# Mutating a nanobody against ribosomal protein bS6

The target is small ribosomal subunit protein bS6 from Sediminispirochaeta.

Target sequence: MRTYELTTIFKMSDEEFSKGKEFVSAELEKAGATIKSQEDKGIREFAYPIKKEKRGRYLYLETELNPAKVIDLERAFLLSDSVLKFLFVKKES

Starting nanobody, numbered sequentially along the chain: DVQLQESGGGLVQAGGSLRLSCAASGSVSRFDFMGWWRQAPGKEREFVARIFADRGTDLADSVKGRFTISIDSAENTLALQMNRLKPEDTAVYYCFAFDDGAYWGQGTQVTVSS

All structures and binding changes here come from computer predictions, not lab measurements.

Step 1. Asp54→Pro, in the nanobody's CDR2, gives a large predicted loss. The aspartate lies against target Arg44, whereas the proline variant cannot be placed reliably on the target. Proline removes a negative charge beside that arginine and constrains the loop backbone, and either could matter.

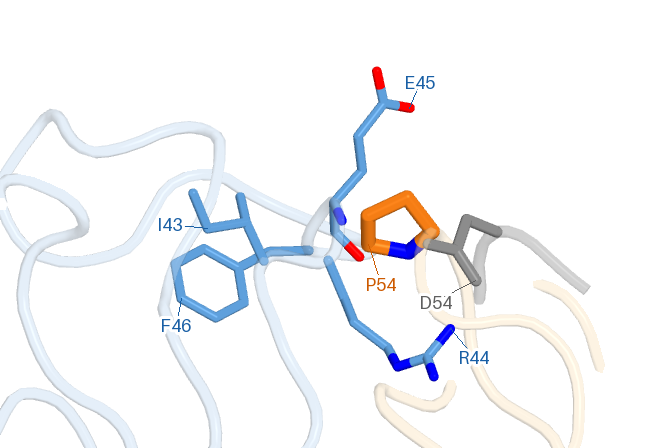
Asp54→Pro laid onto the earlier pose near target Arg44 and Glu45, with the old side chain gray, the new one orange and target residues blue, as in all the close-ups. The close-ups each come from a single predicted structure, whose polar contacts are dashed; the text goes by what most predictions agree on, which may be fewer bonds.

Step 2. Arg50→Ile and Ala53→Arg, both in CDR2, have a strongly negative predicted effect. Arg50 forms a salt bridge with target Glu5 and hydrogen-bonds to target Tyr60, neither of which an isoleucine side chain can do. Ala53 sits against target Ala47, where arginine may be too bulky. The variant's pose is uncertain, and either mutation could be responsible.

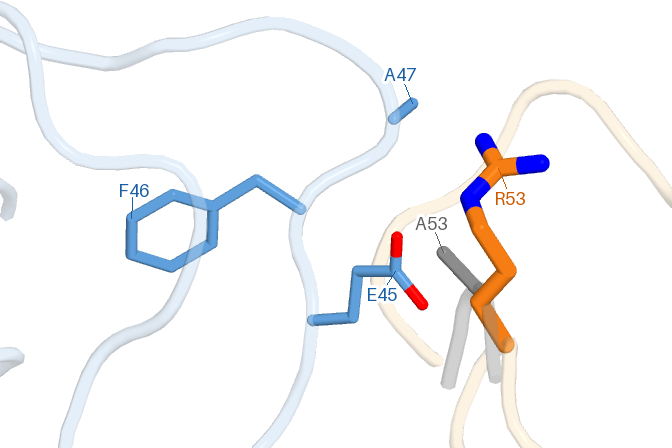
Ala53→Arg beside target Glu45, Phe46 and Ala47.

Step 3. Phe98→Leu, in CDR3, brings a predicted loss. Phenylalanine rests on target Lys85 and Leu87, but leucine reaches only Leu87, and nanobody Asp32 loses its hydrogen bond to the backbone of target Ala47. The smaller side chain probably covers too little of this strand.

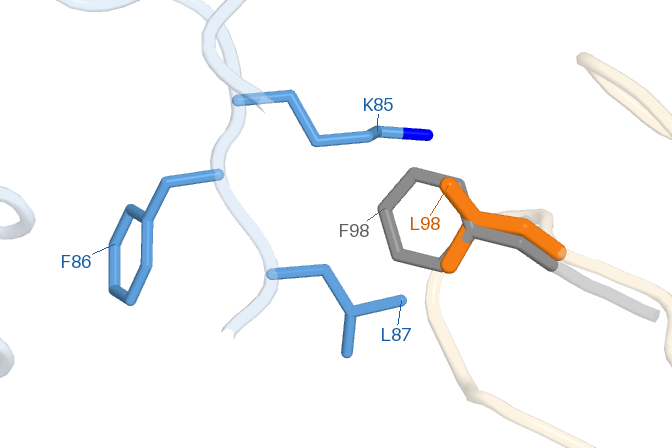
Phe98→Leu with target Lys85, Phe86 and Leu87.

Step 4. Phe98→Trp brings a predicted gain and becomes the current lead. Tryptophan keeps target Lys85 and Leu87 and adds Ile9 and Phe86, although nanobody Glu44 slips away from target Lys91. The trend from leucine through phenylalanine to tryptophan suggests that this largely nonpolar patch rewards a broad ring.

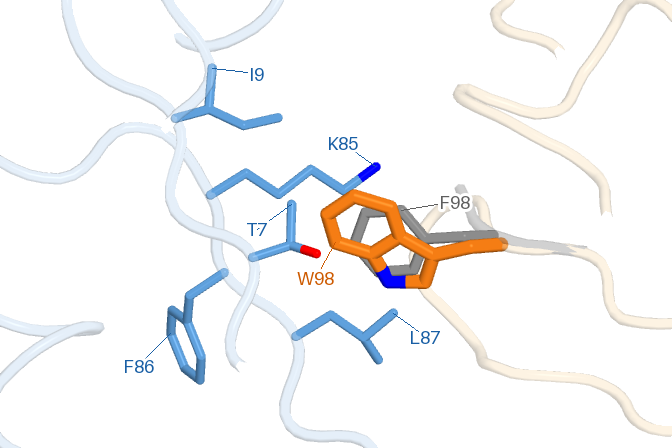
Phe98→Trp among target Thr7, Ile9, Lys85, Phe86 and Leu87.

Step 5. For Asp54→Gln, the predicted effect is strongly negative. In the current lead, Asp54 both touches target Arg44 and forms a salt bridge with it. Glutamine is polar but neutral, and its variant has no dependable pose, which points to a need for the charge or the shorter side chain.

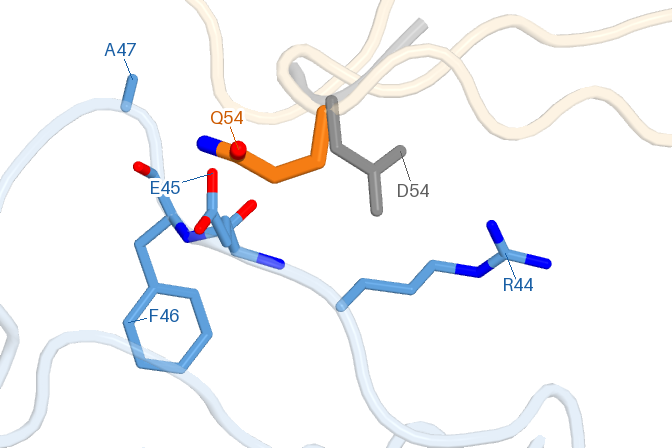
Asp54→Gln laid onto the earlier pose, near target Arg44, Glu45 and Phe46.

Step 6. Asp54→Trp produces a large predicted loss. A big ring could in principle stack on target Arg44, but the salt bridge is gone and no convincing complex emerges. Three very different replacements all lack aspartate's charge, making it the simplest explanation.

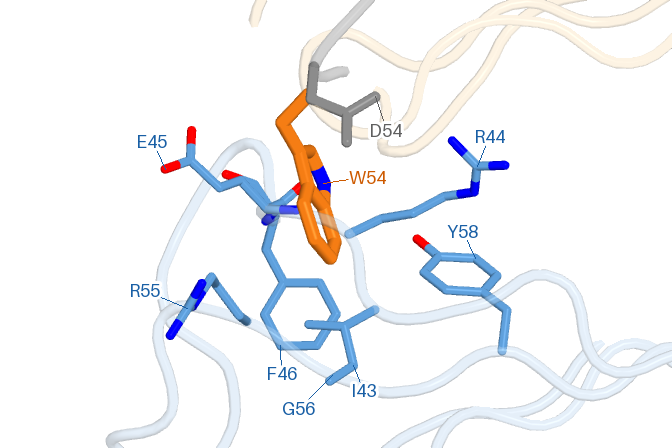
Asp54→Trp laid onto the earlier pose, near target Arg44, Phe46 and Tyr58.

Step 7. Ala102→Phe, in CDR3, leaves predicted binding about level and is not kept. Alanine only grazes target Leu87, while phenylalanine lies on both Leu87 and Val89. However, nanobody Phe96 and Trp104 lose their contacts with those same residues, so the ring seems merely to replace its neighbours. Nanobody Arg45 also gains a salt bridge to target Glu5, with no net benefit.

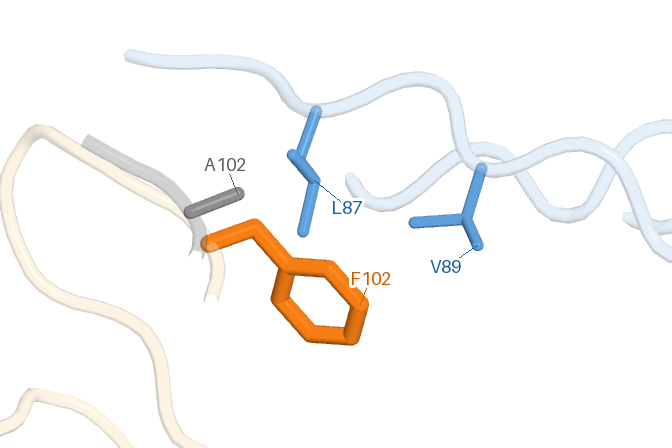
Ala102→Phe beside target Leu87 and Val89.

Step 8. Arg30→Lys, in CDR1, has a neutral predicted effect, so the current lead stands. Arginine brushes target Ala47 and Tyr48. Lysine keeps the positive charge and settles against Tyr48, and nanobody Glu44 regains target Lys91, but these adjustments appear to count for little.

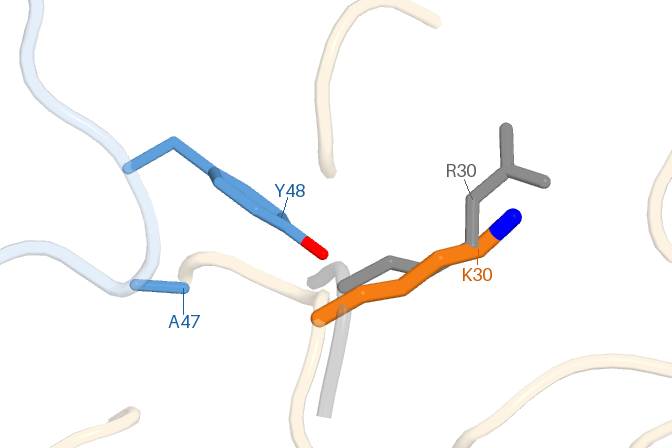
Arg30→Lys near target Ala47 and Tyr48.

Step 9. Gly56→Thr in CDR2, together with Trp98→Phe, gives a large predicted loss. Glycine hardly meets target Arg44; threonine hydrogen-bonds to it, but nanobody Asp54 stops packing against that arginine. Phe98 gives up target Ile9 and Phe86. Step 4 suggests that the reversion explains part of the drop, while threonine's share is untested.

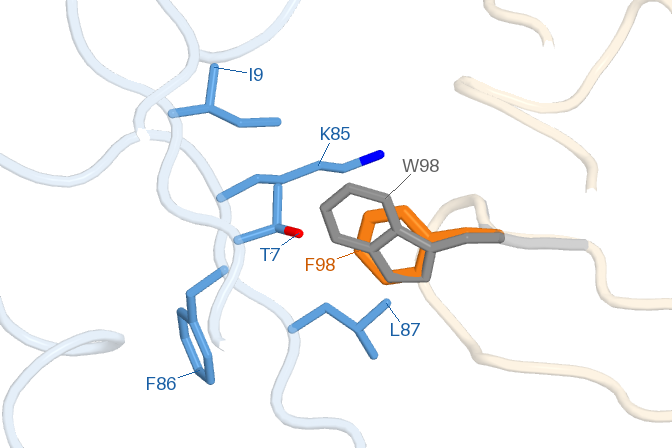
Trp98→Phe with target Ile9, Lys85, Phe86 and Leu87.

Step 10. The predicted effect of Phe96→Pro, at the base of CDR3, is strongly negative. Phenylalanine covers target Leu87, and the variant cannot be positioned with any certainty. Proline removes that hydrophobic cover and may also distort the nanobody's own strand.

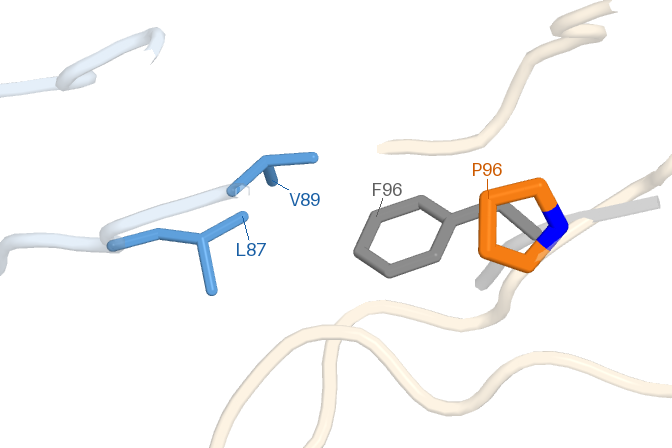
Phe96→Pro laid onto the earlier pose, near target Leu87 and Val89.

Step 11. Asp32→Ser in CDR1, combined with Asp54→Gln, leads to a large predicted loss. Asp32 hydrogen-bonds to the backbone of target Ala47 and pairs with target Lys85, while Asp54 pairs with target Arg44. Both charges vanish, and the pose becomes unreliable. Gln54 alone causes a large drop in step 5, so this says little about serine.

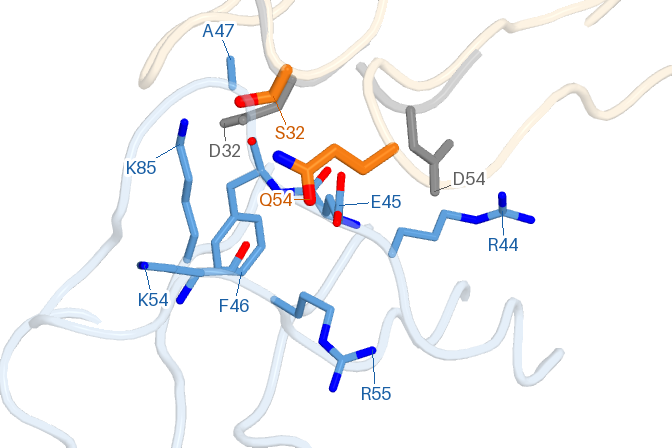
Asp32→Ser and Asp54→Gln laid onto the earlier pose, near target Arg44, Ala47 and Lys85.

Step 12. Asp32→Leu yields a predicted gain and is carried forward. The aspartate's hydrogen bond and salt bridge give way to packing against target Phe46, Ile50 and Lys85. Elsewhere on the nanobody, Asp99 loses its backbone hydrogen bond to target Lys85 and Glu44 recovers target Lys91. Covering these greasy side chains seems to be worth more than the polar contacts surrendered.

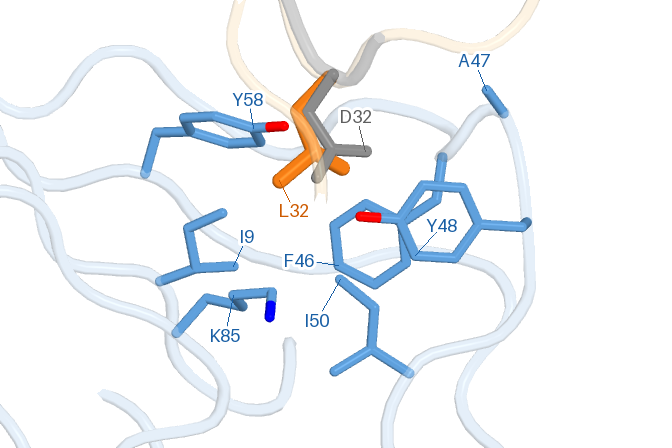
Asp32→Leu among target Phe46, Ala47, Ile50 and Lys85.

Step 13. Phe31→Leu and Phe33→Val, in CDR1, cause a large predicted loss, with no trustworthy pose. Phe31 only skims target Ala47, and Phe33 lightly touches target Thr7, Tyr58 and Leu87. Such faint contacts do not explain the drop, though one or both rings may support the loop's shape.

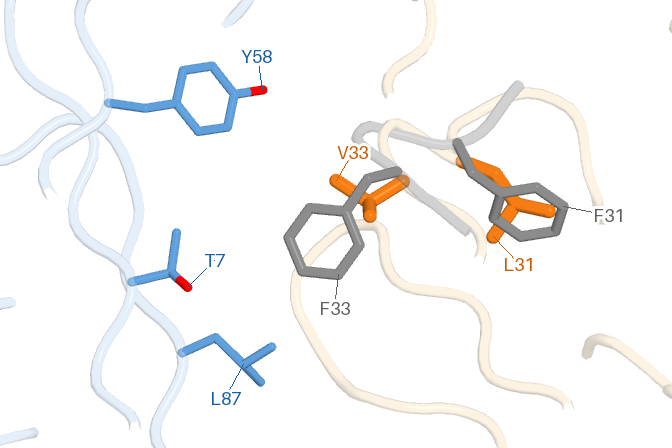
Phe31→Leu and Phe33→Val laid onto the earlier pose, with target Thr7, Tyr58 and Leu87.

Step 14. Gly101→Asn, in CDR3, has a strongly negative predicted effect. The glycine makes no consistent contact with the target, yet the variant's placement is unresolved. Contacts offer no explanation; perhaps the loop needs glycine's backbone freedom.

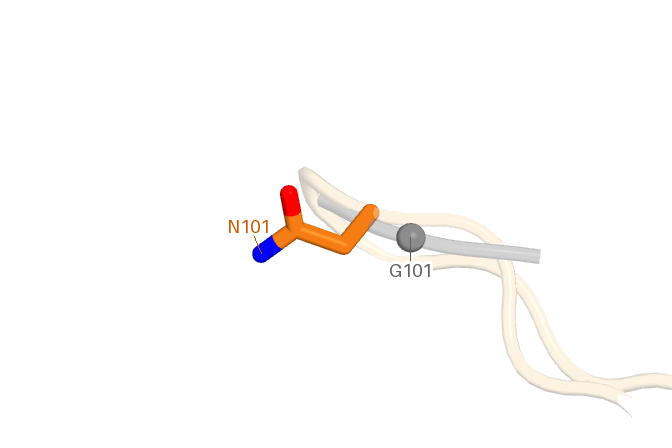
Gly101→Asn, with no target residue close enough to draw.

Step 15. Arg50→Lys with Gly56→Pro results in a large predicted loss. Arg50 now rests on target Tyr60 and Gly56 is just within reach of target Arg44, while the variant lacks a clear pose. Lysine keeps the charge but loses arginine's flat tip, and proline stiffens CDR2. Their effects cannot be separated.

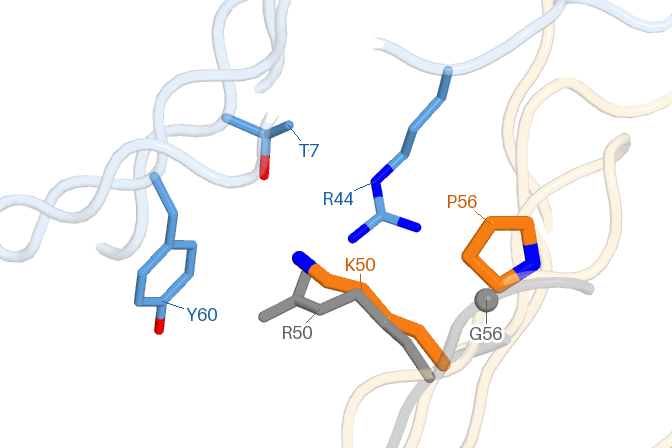
Arg50→Lys and Gly56→Pro with target Thr7, Arg44 and Tyr60.

Step 16. Ser29→Leu in CDR1 and Ala102→Ser in CDR3 together give a predicted gain, and both join the current lead. Before and after, position 29 only grazes target Ala47 and position 102 only grazes target Leu87. The contacts do not account for the gain, and neither mutation can be credited alone.

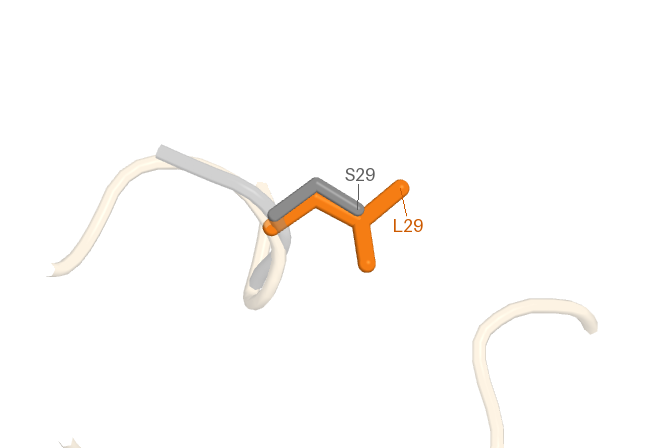
Ser29→Leu, with no target residue close enough to draw.

Step 17. With Phe96→Val comes a large predicted loss and no reliable pose. Valine is hydrophobic and suits a strand, but is probably too short to cover target Leu87. Together with step 10, this suggests that the size of the ring matters.

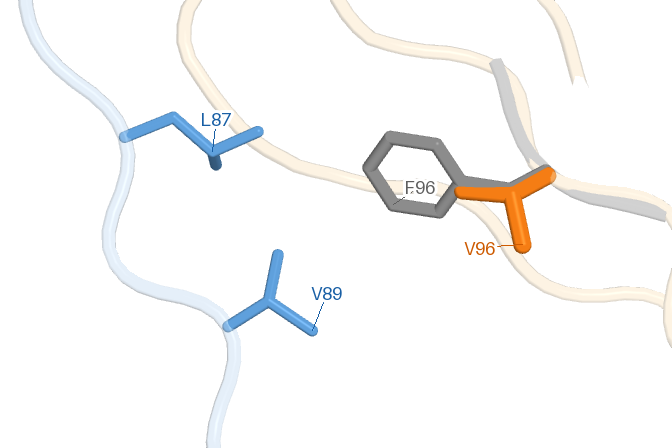
Phe96→Val laid onto the earlier pose, near target Leu87 and Val89.

Step 18. For Phe52→Val, in CDR2, the predicted effect is strongly negative. The ring lies against target Arg44 and Tyr58, both of which offer flat faces suited to an aromatic partner. Valine probably cannot span them, and the variant finds no well-defined position.

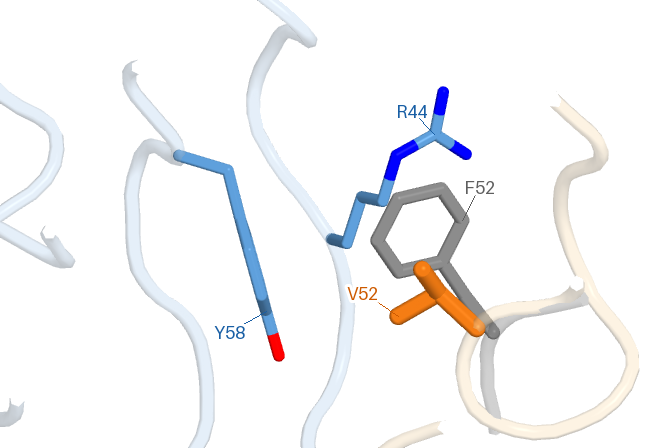
Phe52→Val laid onto the earlier pose, near target Arg44 and Tyr58.

Step 19. Leu32→Phe makes no appreciable difference to predicted binding, so leucine stays. Both side chains contact target Phe46, Tyr48, Ile50 and Lys85. The patch apparently accepts either hydrophobic shape, with no reward for extra bulk.

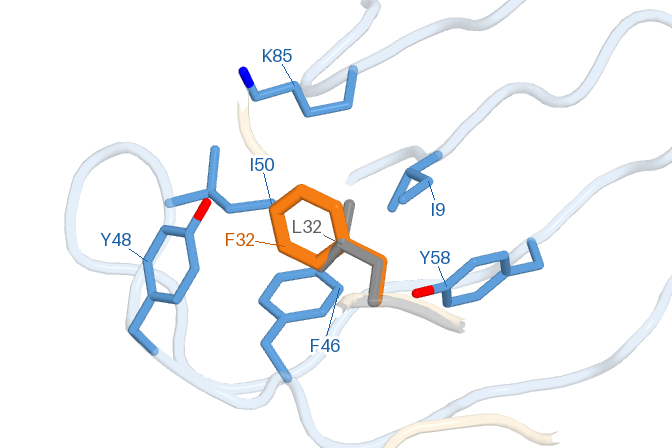
Leu32→Phe among target Phe46, Tyr48, Ile50 and Lys85.

The best design overall comes from step 16 and carries Ser29→Leu, Asp32→Leu, Phe98→Trp and Ala102→Ser. It shows a large predicted gain over the start, with moderate confidence in the modelled interface.

Final sequence: DVQLQESGGGLVQAGGSLRLSCAASGSVLRFLFMGWWRQAPGKEREFVARIFADRGTDLADSVKGRFTISIDSAENTLALQMNRLKPEDTAVYYCFAWDDGSYWGQGTQVTVSS

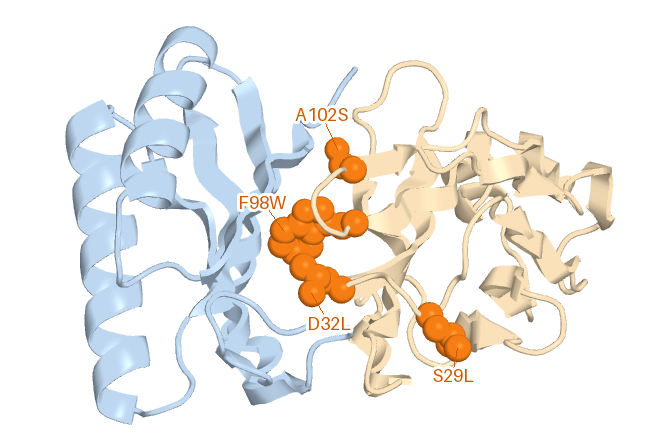
The final complex, with the target pale blue, the nanobody pale orange and side chains that differ from the start as orange spheres.

So what does this target want? The predictions favor hydrophobic cover on two patches. Tryptophan at nanobody position 98 spans target Thr7, Ile9 and Lys85 through Leu87, with Phe96 alongside on Leu87. Leucine or phenylalanine at position 32 covers target Phe46, Tyr48, Ile50 and Lys85. Around target Arg44, they favor the ring of nanobody Phe52 and the negative charge of Asp54.

Other contacts in the final model are never mutated, so their value is untested. Nanobody Asp58 and Asp100 pair with target Lys41 and Lys85, Trp37 hydrogen-bonds to target Glu5, and Trp104 rests on target Val89. Framework residues Gln39, Glu44 and Arg45 hold the target's tail from Lys90 to Ser93.

The predictions argue against shrinking the aromatics at nanobody positions 52, 96 and 98, or replacing Asp54 or Gly101. They also suggest caution with Phe31, Phe33, Arg50, Ala53 and Gly56, although these change only in pairs. Extra bulk at position 102 brings no predicted benefit, apparently because it covers surface the nanobody already holds.